Side-chain replacements in a minibinder against lumazine synthase

The target was 6,7-dimethyl-8-ribityllumazine synthase, an enzyme of riboflavin biosynthesis, from a Candidatus Woesearchaeota archaeon. The site comprised an exposed strand and its neighbouring loops and helices.

Target sequence: MNIAIIVSDYNGDITREMERAAVEHAKKQKIAVVKIAHVPGAFDIPFAASKIIREKNIDGVVTLGAVIQGGTSHDEAIAHATAKSLQELSMREGKPIGFGISGPRMTREQAIARIESTATHAVDAVVKLL

Starting binder, 83 residues: MADLRLEENLEEGQATIYYPEELFLPVLDAASEIFRRDSEGLMLIYDFDDGTHSVTLYAMDKDDPAAVERVRELAREILEAAQ

Folding the sequences together gives this model.
């Protein structure tokens, strides 16, 4: 079982820790992480996911990001559009996509407190459907 | 330096650095720092399948000449920084 992890660099101090947690959790679940992609922001995650999920050797995709409260309506719109795009992509390609994107209505402190739970939940969502 | 190899496929908007596993951390450090500074319109992908270690810098719009040039320039900078 091979997965890819896609990480937004927006709020990268948080998302880097989420990446570490996801990789460690996948290892515990005996799931191979064969690809890690970094993109500038959450809006870019669906683009990377659409490219990667079509690869024959990829059975599922985990997405990681953090959209922190105090942004604009732009940040909230990005978060919702990203979630919808990933849902549609998962159904279209018939492969699970784990959603580990914090926010948009989350404080920085809340996002930090949920690094491991958000990352591990996204991995578990993929594993349960493989 | 002996073990890093750069392959450019600029028609597809990408450049790939192949590296031995023991150089993963220097490559990761170089690529992460450079990508963090200048990532708009690009993505950075590490591949680990079947023991192969590579990192590829992609232009999201391969038909944008400026983005493709940035891929070329940044990939060469990563290669130099990792050595």
């Amino acid at each position: 079982m091979n997965i890819a992890i896609i990480v937004s660099d927006y709020n990268g101090d948080i998302t880097r820790e989420m990446e570490r947690a996801a990789v460690e959790h996948a290892k515990k679940q005996k799931i191979a992480v064969v690809k890690i992609a970094h993109v500038p922001g959450a809006f870019d995650i669906p683009f990377a996911a659409s490219k990667i999920i079509r690869e024959k050797n990829i059975d599922g995709v985990v997405t990681l990001g953090a959209v922190i409260q105090g942004g604009t309506s732009h940040d909230e719109a990005i978060a919702h559009a990203t979630a919808k795009s990933l849902q549609e992509l998962s159904m279209r390609e018939g492969k699970p996509i784990g959603f580990g994107i914090s926010g948009p209505r989350m404080t920085r402190e809340q996002a930090i407190a949920r690094i491991e739970s958000t990352a591990t939940h996204a991995v578990d969502a993929v594993v349960k459907l493989l | 330096m002996a073990d890093l190899r750069l392959e450019e496929n600029l028609e597809e908007g990408q450049a790939t650095i192949y590296y031995p596993e023991e150089l993963f951390l220097p490559v990761l450090d170089a690529a992460s720092e450079i990508f963090r500074r200048d990532s708009e319109g690009l993505m950075l992908i590490y591949d680990f399948d079947d023991g192969t270690h590579s990192v590829t810098l992609y232009a999201m719009d391969k038909d944008d000449p400026a983005a493709v040039e940035r891929v070329r320039e940044l990939a060469r900078e990563i290669l130099e920084a990792a050595q």

The binder's third strand paired with the target's backbone from Val34 to His38, with the binder's first helix alongside. All structures and effects here were computed, so each verdict came from a prediction and not an assay. Every replacement was made in the binder, starting from the best design so far, the incumbent.

1. The first variant changed methionine 43 to valine, leucine 44 to isoleucine, phenylalanine 48 to tryptophan and tyrosine 58 to serine. Met43 had rested on the target's Phe47, Ala48 and Lys51, Leu44 and Phe48 had paired with its backbone, and Tyr58 had no steady contact. The predicted effect was strongly negative. No reliable binding mode emerged, perhaps because several packing shapes changed together.

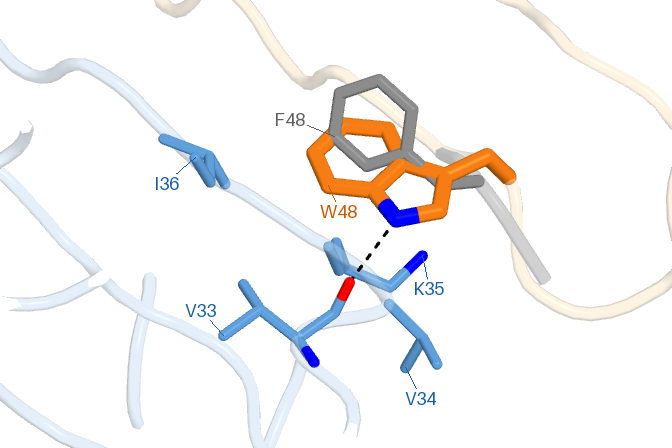
Phenylalanine 48 to tryptophan near target Val34 and Ile36, with the old side chain gray, the new one orange and target residues blue. In every panel, a dashed line is a polar contact in that particular model; the text counts only contacts that most of the models share.

2. Methionine 1 to glycine, serine 32 to arginine and glutamate 73 to arginine replaced residues with no steady target contact. The predicted effect was positive, and this became the incumbent. Only Arg32 reached the target, forming a salt bridge with its Glu19 while lying near its Arg16. The attraction may have outweighed the repulsion, though it was not tested alone.

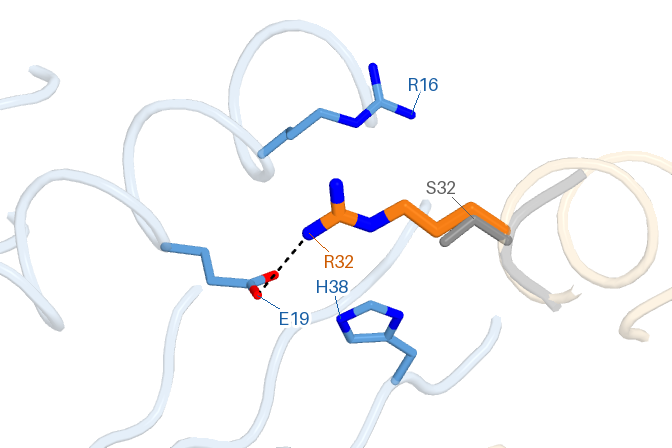
Serine 32 to arginine, with target Arg16, Glu19 and His38.

3. Next came serine 39 to alanine, glutamate 40 to alanine and methionine 43 to glutamine. Ser39 had leaned on the target's Pro40, which Glu40 only grazed, and Met43 had covered its Val39, Phe47, Ala48 and Lys51. The result was a large negative predicted effect, with no dependable placement. A polar amide on that mostly hydrophobic patch was a plausible cause.

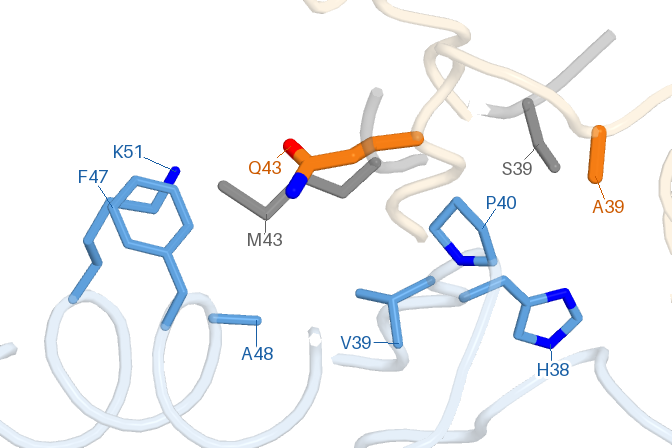
Methionine 43 to glutamine and serine 39 to alanine, with target Val39, Pro40, Phe47 and Ala48.

4. This variant combined arginine 32 to leucine, tyrosine 46 to asparagine, aspartate 49 to glutamate and glycine 51 to aspartate. The first three had engaged the target's Glu19, Ile36 backbone and Asn57, respectively. The predicted effect was negative. Both hydrogen bonds survived and Leu32 met target His38, but the Glu19 salt bridge went, and binder Asp47 stopped packing on target Lys35. Asparagine's weak preference for strands may also have counted.

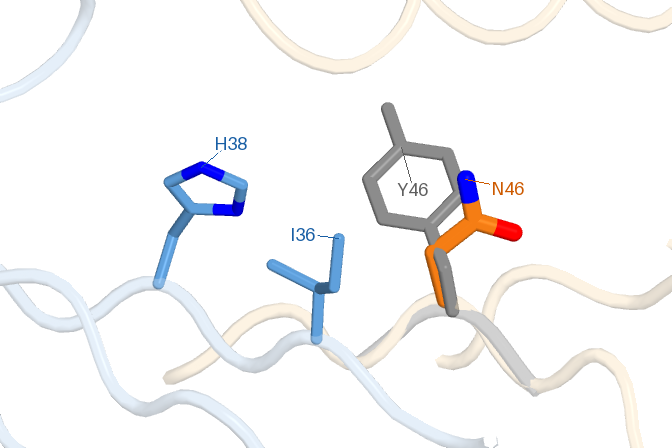
Tyrosine 46 to asparagine, with target Ile36 and His38.

5. Leucine 42 to glutamate and leucine 44 to isoleucine were joined by aspartate 47 to glutamate and aspartate 49 to glutamate. In order, the originals had brushed the target's Pro40, paired with its His38, formed a salt bridge with its Lys35 and hydrogen-bonded to its Asn57. Strongly negative was the prediction, and the complex was left uncertain. Three replacements looked conservative, but branching and reach may matter along a paired strand.

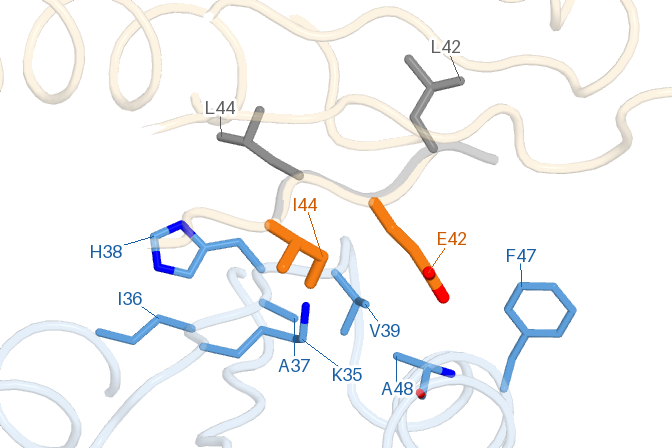
Leucine 44 to isoleucine and leucine 42 to glutamate, overlaid on the earlier pose beside target Lys35 to Val39.

6. The replacements were phenylalanine 35 to asparagine, tyrosine 46 to phenylalanine, phenylalanine 48 to tyrosine and methionine 60 to leucine. Phe35 had covered the target's Asp9, His38 and Val39, and Met60 its Val39, Asp44 and Phe47, while the other two paired with its backbone. The predicted effect was markedly negative. Pairing persisted and Asn35 hydrogen-bonded to target Asp9 and His38, but neither Asn35 nor Leu60 packed on target Val39. Lost hydrophobic cover probably outweighed the new bonds.

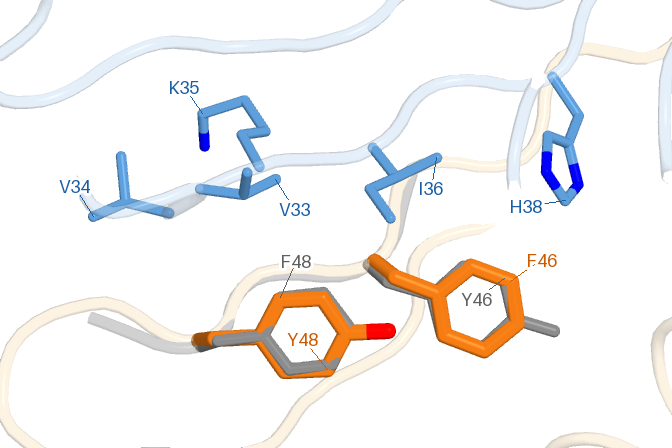
Phenylalanine 48 to tyrosine and tyrosine 46 to phenylalanine, with target Val34, Ile36 and His38.

7. Serine 39 to glycine and glutamate 40 to phenylalanine altered the loop beside the target's Pro40, while aspartate 47 to glutamate lengthened the partner of its Lys35. A strongly negative predicted effect followed, without a trustworthy pose. A looser loop or a misplaced carboxylate could have been responsible.

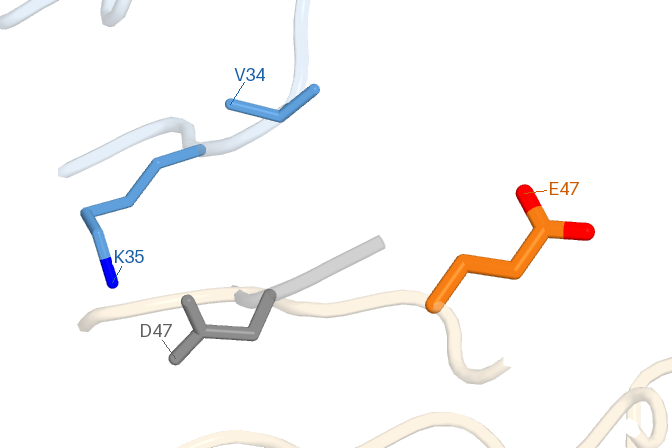
Aspartate 47 to glutamate, overlaid on the earlier pose with target Val34 and Lys35.

8. Tyrosine 58 to glutamate and alanine 66 to glutamate added acids where there had been no steady target contact. Here the predicted effect was positive, giving a new incumbent. Glu58 formed a salt bridge with target Lys51, which binder Met43 no longer touched. Since Glu66 stayed off the interface, the charge pair was the likelier explanation.

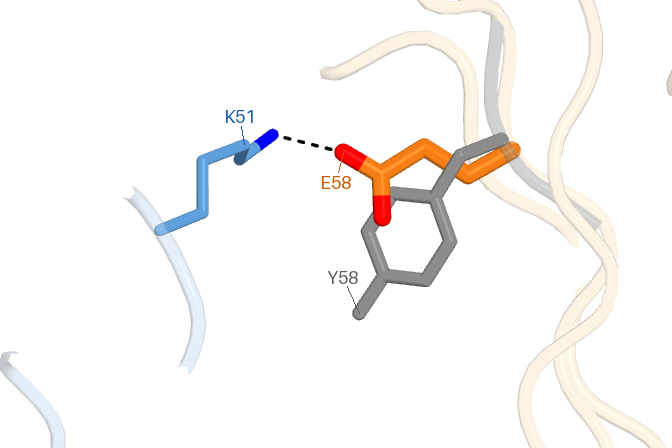
Tyrosine 58 to glutamate, with target Lys51.

9. Serine 39 to arginine, glutamate 40 to alanine and valine 71 to alanine came together. Ser39 and Glu40 now only skimmed the target's Pro40, and Val71 lay off the interface. The predicted effect came out negative. Arg39 lay against target Asp9 and Pro40 without a salt bridge, and binder Phe35 lost target Val39. Shortening Val71 may also have loosened the binder's fold.

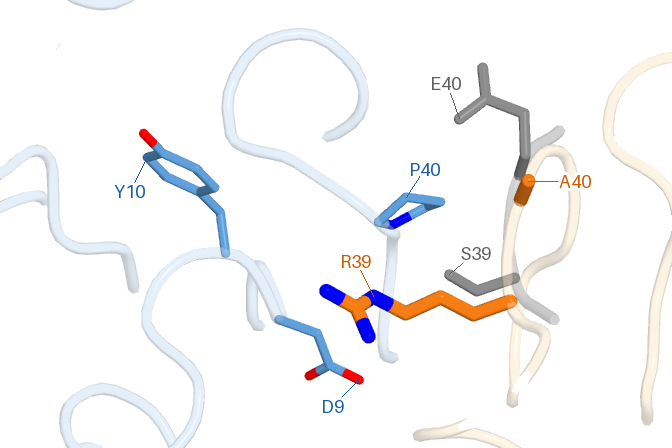
Serine 39 to arginine and glutamate 40 to alanine, with target Asp9, Tyr10 and Pro40.

10. This variant carried arginine 32 to methionine, phenylalanine 35 to lysine and leucine 44 to isoleucine. By now Arg32 lay against the target's Arg16, while Phe35 still covered its Asp9, His38 and Val39, and Leu44 paired with its His38. The predicted effect was heavily negative. Pairing held, and Lys35 gained a salt bridge to target Asp9 and a hydrogen bond to His38. However, binder positions 35 and 60 both lost target Val39, again suggesting that polar bonds were a poor substitute for the ring.

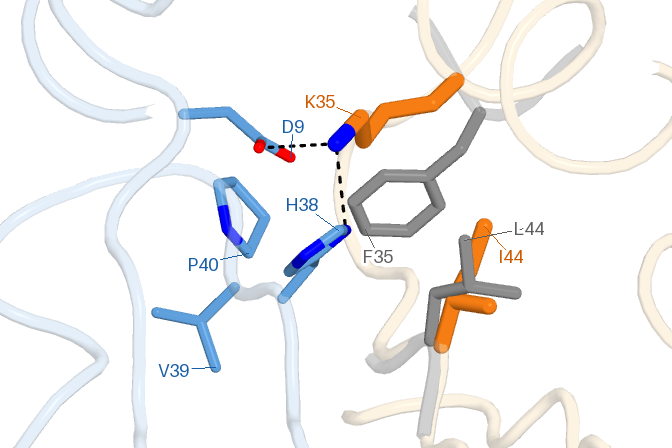
Phenylalanine 35 to lysine and leucine 44 to isoleucine, with target Asp9, His38, Val39 and Pro40.

11. Isoleucine 45 to arginine and methionine 60 to alanine replaced side chains lying, respectively, on the target's Lys35 and Ala37 and on its Val39, Asp44 and Phe47. The prediction was sharply negative, with no settled pose. Arginine probably suited a place beside lysine poorly, and alanine could hardly fill methionine's space.

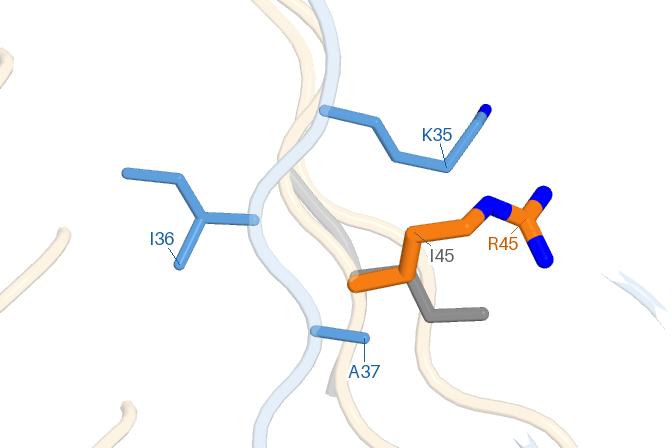
Isoleucine 45 to arginine, with target Lys35, Ile36 and Ala37.

12. Glutamate 40 to alanine was paired with leucine 44 to phenylalanine. The former residue had grazed the target's Pro40, and the latter had bonded to its His38 backbone. The predicted effect was essentially neutral, so the incumbent stayed. Both contacts remained, with some packing gained and lost nearby. Position 44 bonded through its main chain, which may explain why a ring was tolerated.

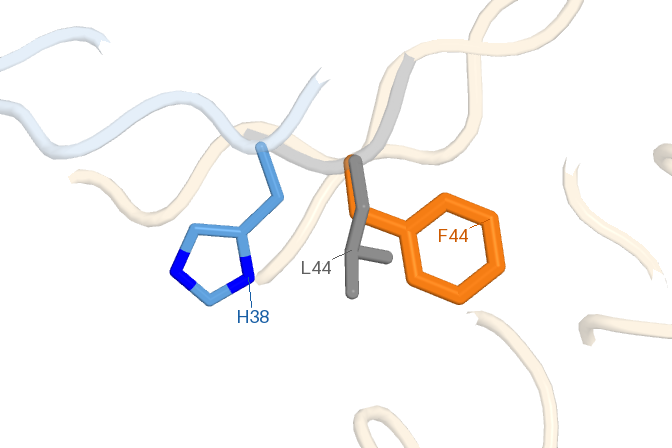
Leucine 44 to phenylalanine, with target His38.

13. Leucine 25 to aspartate and glutamate 33 to arginine, both off the interface, accompanied phenylalanine 35 to tryptophan and serine 39 to arginine. Phe35 had covered the target's Asp9, His38 and Val39, and Ser39 had brushed its Pro40. With a positive predicted effect, this variant became the incumbent. Trp35 kept the old contacts and added target Pro40, while binder Arg39 and the unchanged Arg36 formed salt bridges with target Asp9. Arg39 had also appeared in variant 9, so any benefit probably depended on its surroundings.

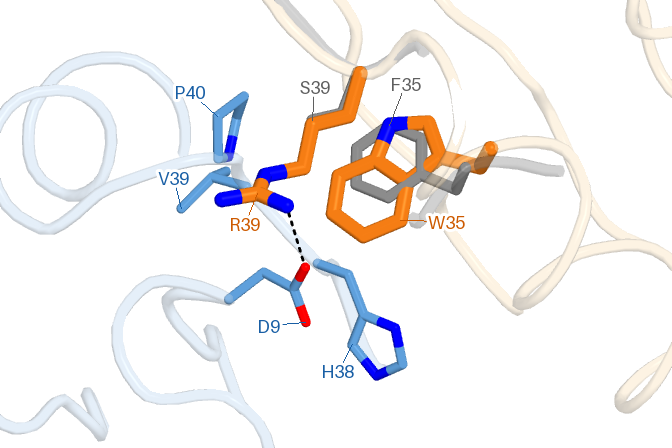
Phenylalanine 35 to tryptophan and serine 39 to arginine, with target Asp9, His38, Val39 and Pro40.

14. Tyrosine 46 to lysine and glutamate 58 to valine changed the partners of the target's Ile36 backbone and Lys51. The predicted effect was strongly negative, and no convincing complex formed. Valine could not keep the salt bridge, and lysine may have supported the paired strand less well.

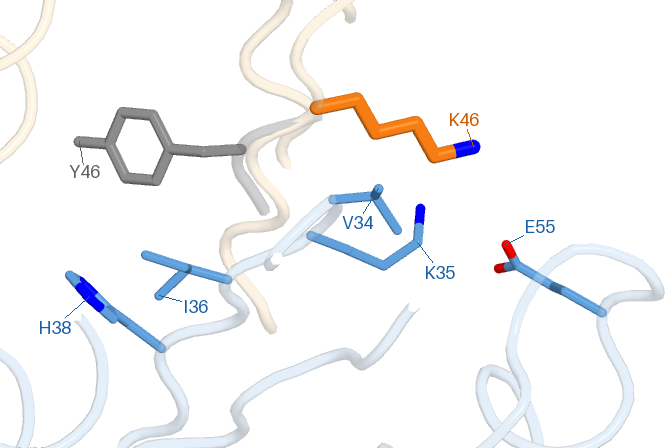
Tyrosine 46 to lysine, overlaid on the earlier pose with target Lys35, Ile36 and His38.

15. Isoleucine 17 to valine, tyrosine 19 to valine and aspartate 49 to valine were tried together. Only Asp49 had engaged the target, at Val34 and Asn57. The prediction was about unchanged, and the incumbent stood. Val49 lost both contacts, while binder Tyr46 gained packing on target Ile36 and His38. The Asn57 hydrogen bond thus seemed dispensable, or was compensated.

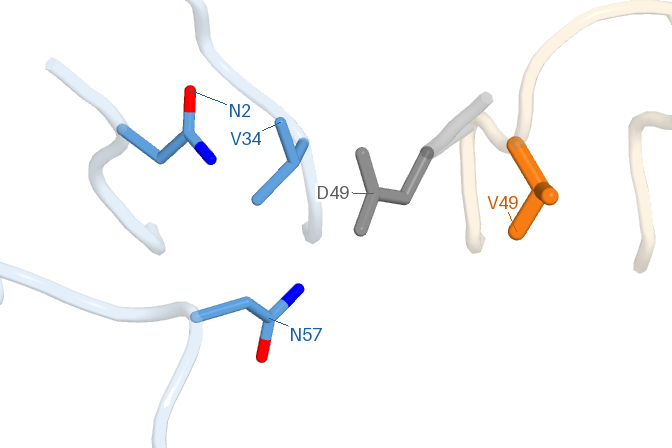
Aspartate 49 to valine, with target Asn2, Val34 and Asn57.

16. Methionine 43 to glutamine, leucine 44 to lysine, isoleucine 45 to aspartate and aspartate 49 to glutamate altered the pairing strand and following loop. The originals had met the target's strand from Val34 to Val39, and its Phe47, Ala48 and Asn57. A large negative predicted effect resulted, with no credible placement. Making three consecutive hydrophobic residues polar probably undermined both strand and packing.

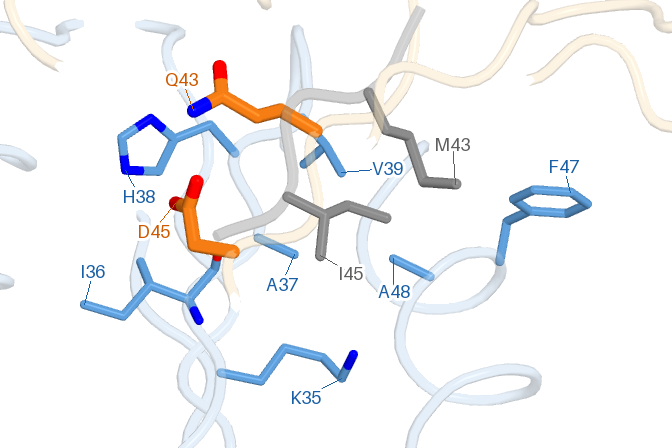
Methionine 43 to glutamine and isoleucine 45 to aspartate, overlaid on the earlier pose with target Lys35, Ala37, Phe47 and Ala48.

17. Leucine 42 to glutamine, leucine 44 to methionine, isoleucine 45 to leucine and aspartate 49 to alanine were combined. Leu42 had lightly touched the target's His38 and Pro40, Leu44 had paired with its His38, Ile45 had covered its Lys35 and Ala37, and Asp49 had met its Val34 and Asn57. The predicted effect was strongly negative. The pose was too uncertain for contacts to explain why.

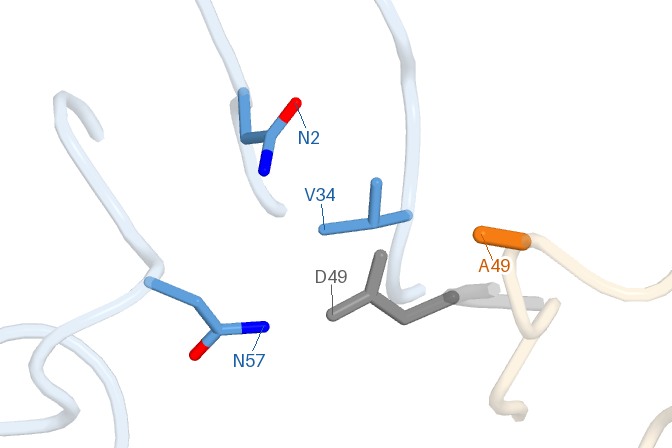
Aspartate 49 to alanine, overlaid on the earlier pose with target Asn2, Val34 and Asn57.

The best design was variant 13, which also carried the replacements from variants 2 and 8. It ranked far above the start, with a confidently predicted interface.

Final binder: GADLRLEENLEEGQATIYYPEELFDPVLDAARRIWRRDREGLMLIYDFDDGTHSVTLEAMDKDDPEAVERVRRLAREILEAAQ

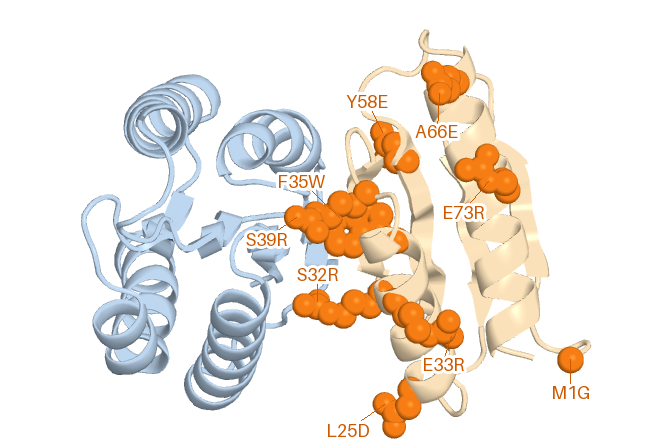
The final complex, with the target pale blue, the binder pale orange and side chains differing from the start as orange spheres.

For this target, the predictions favored a binder strand pairing through positions 44, 46 and 48 with target His38, Ile36 and Val34. The best designs kept leucine at 44, where phenylalanine was tolerated, and aromatic rings at 46 and 48. Binder Met43 and Met60 covered the target's Val39 and Phe47 patch, Ile45 lay on its Lys35 and Ala37, and a large aromatic at 35 spanned its Asp9 and His38 to Pro40.

Around that core, the predictions favored complementary charge: binder Asp47 against target Lys35, binder Glu58 against target Lys51, and arginines at 32, 36 and 39 around target Asp9. Arg32 ended up there, also hydrogen-bonded to target His38, after first pairing with target Glu19. Binder positions 40 and 49 appeared more forgiving.

The predictions disfavored variants with polar or smaller residues at binder positions 35, 43, 45 and 60, and those with isoleucine at 44 or glutamate at 47. Because replacements always came in groups, these preferences remained inferences, but new polar bonds did not rescue the variants that gave up the ring at 35.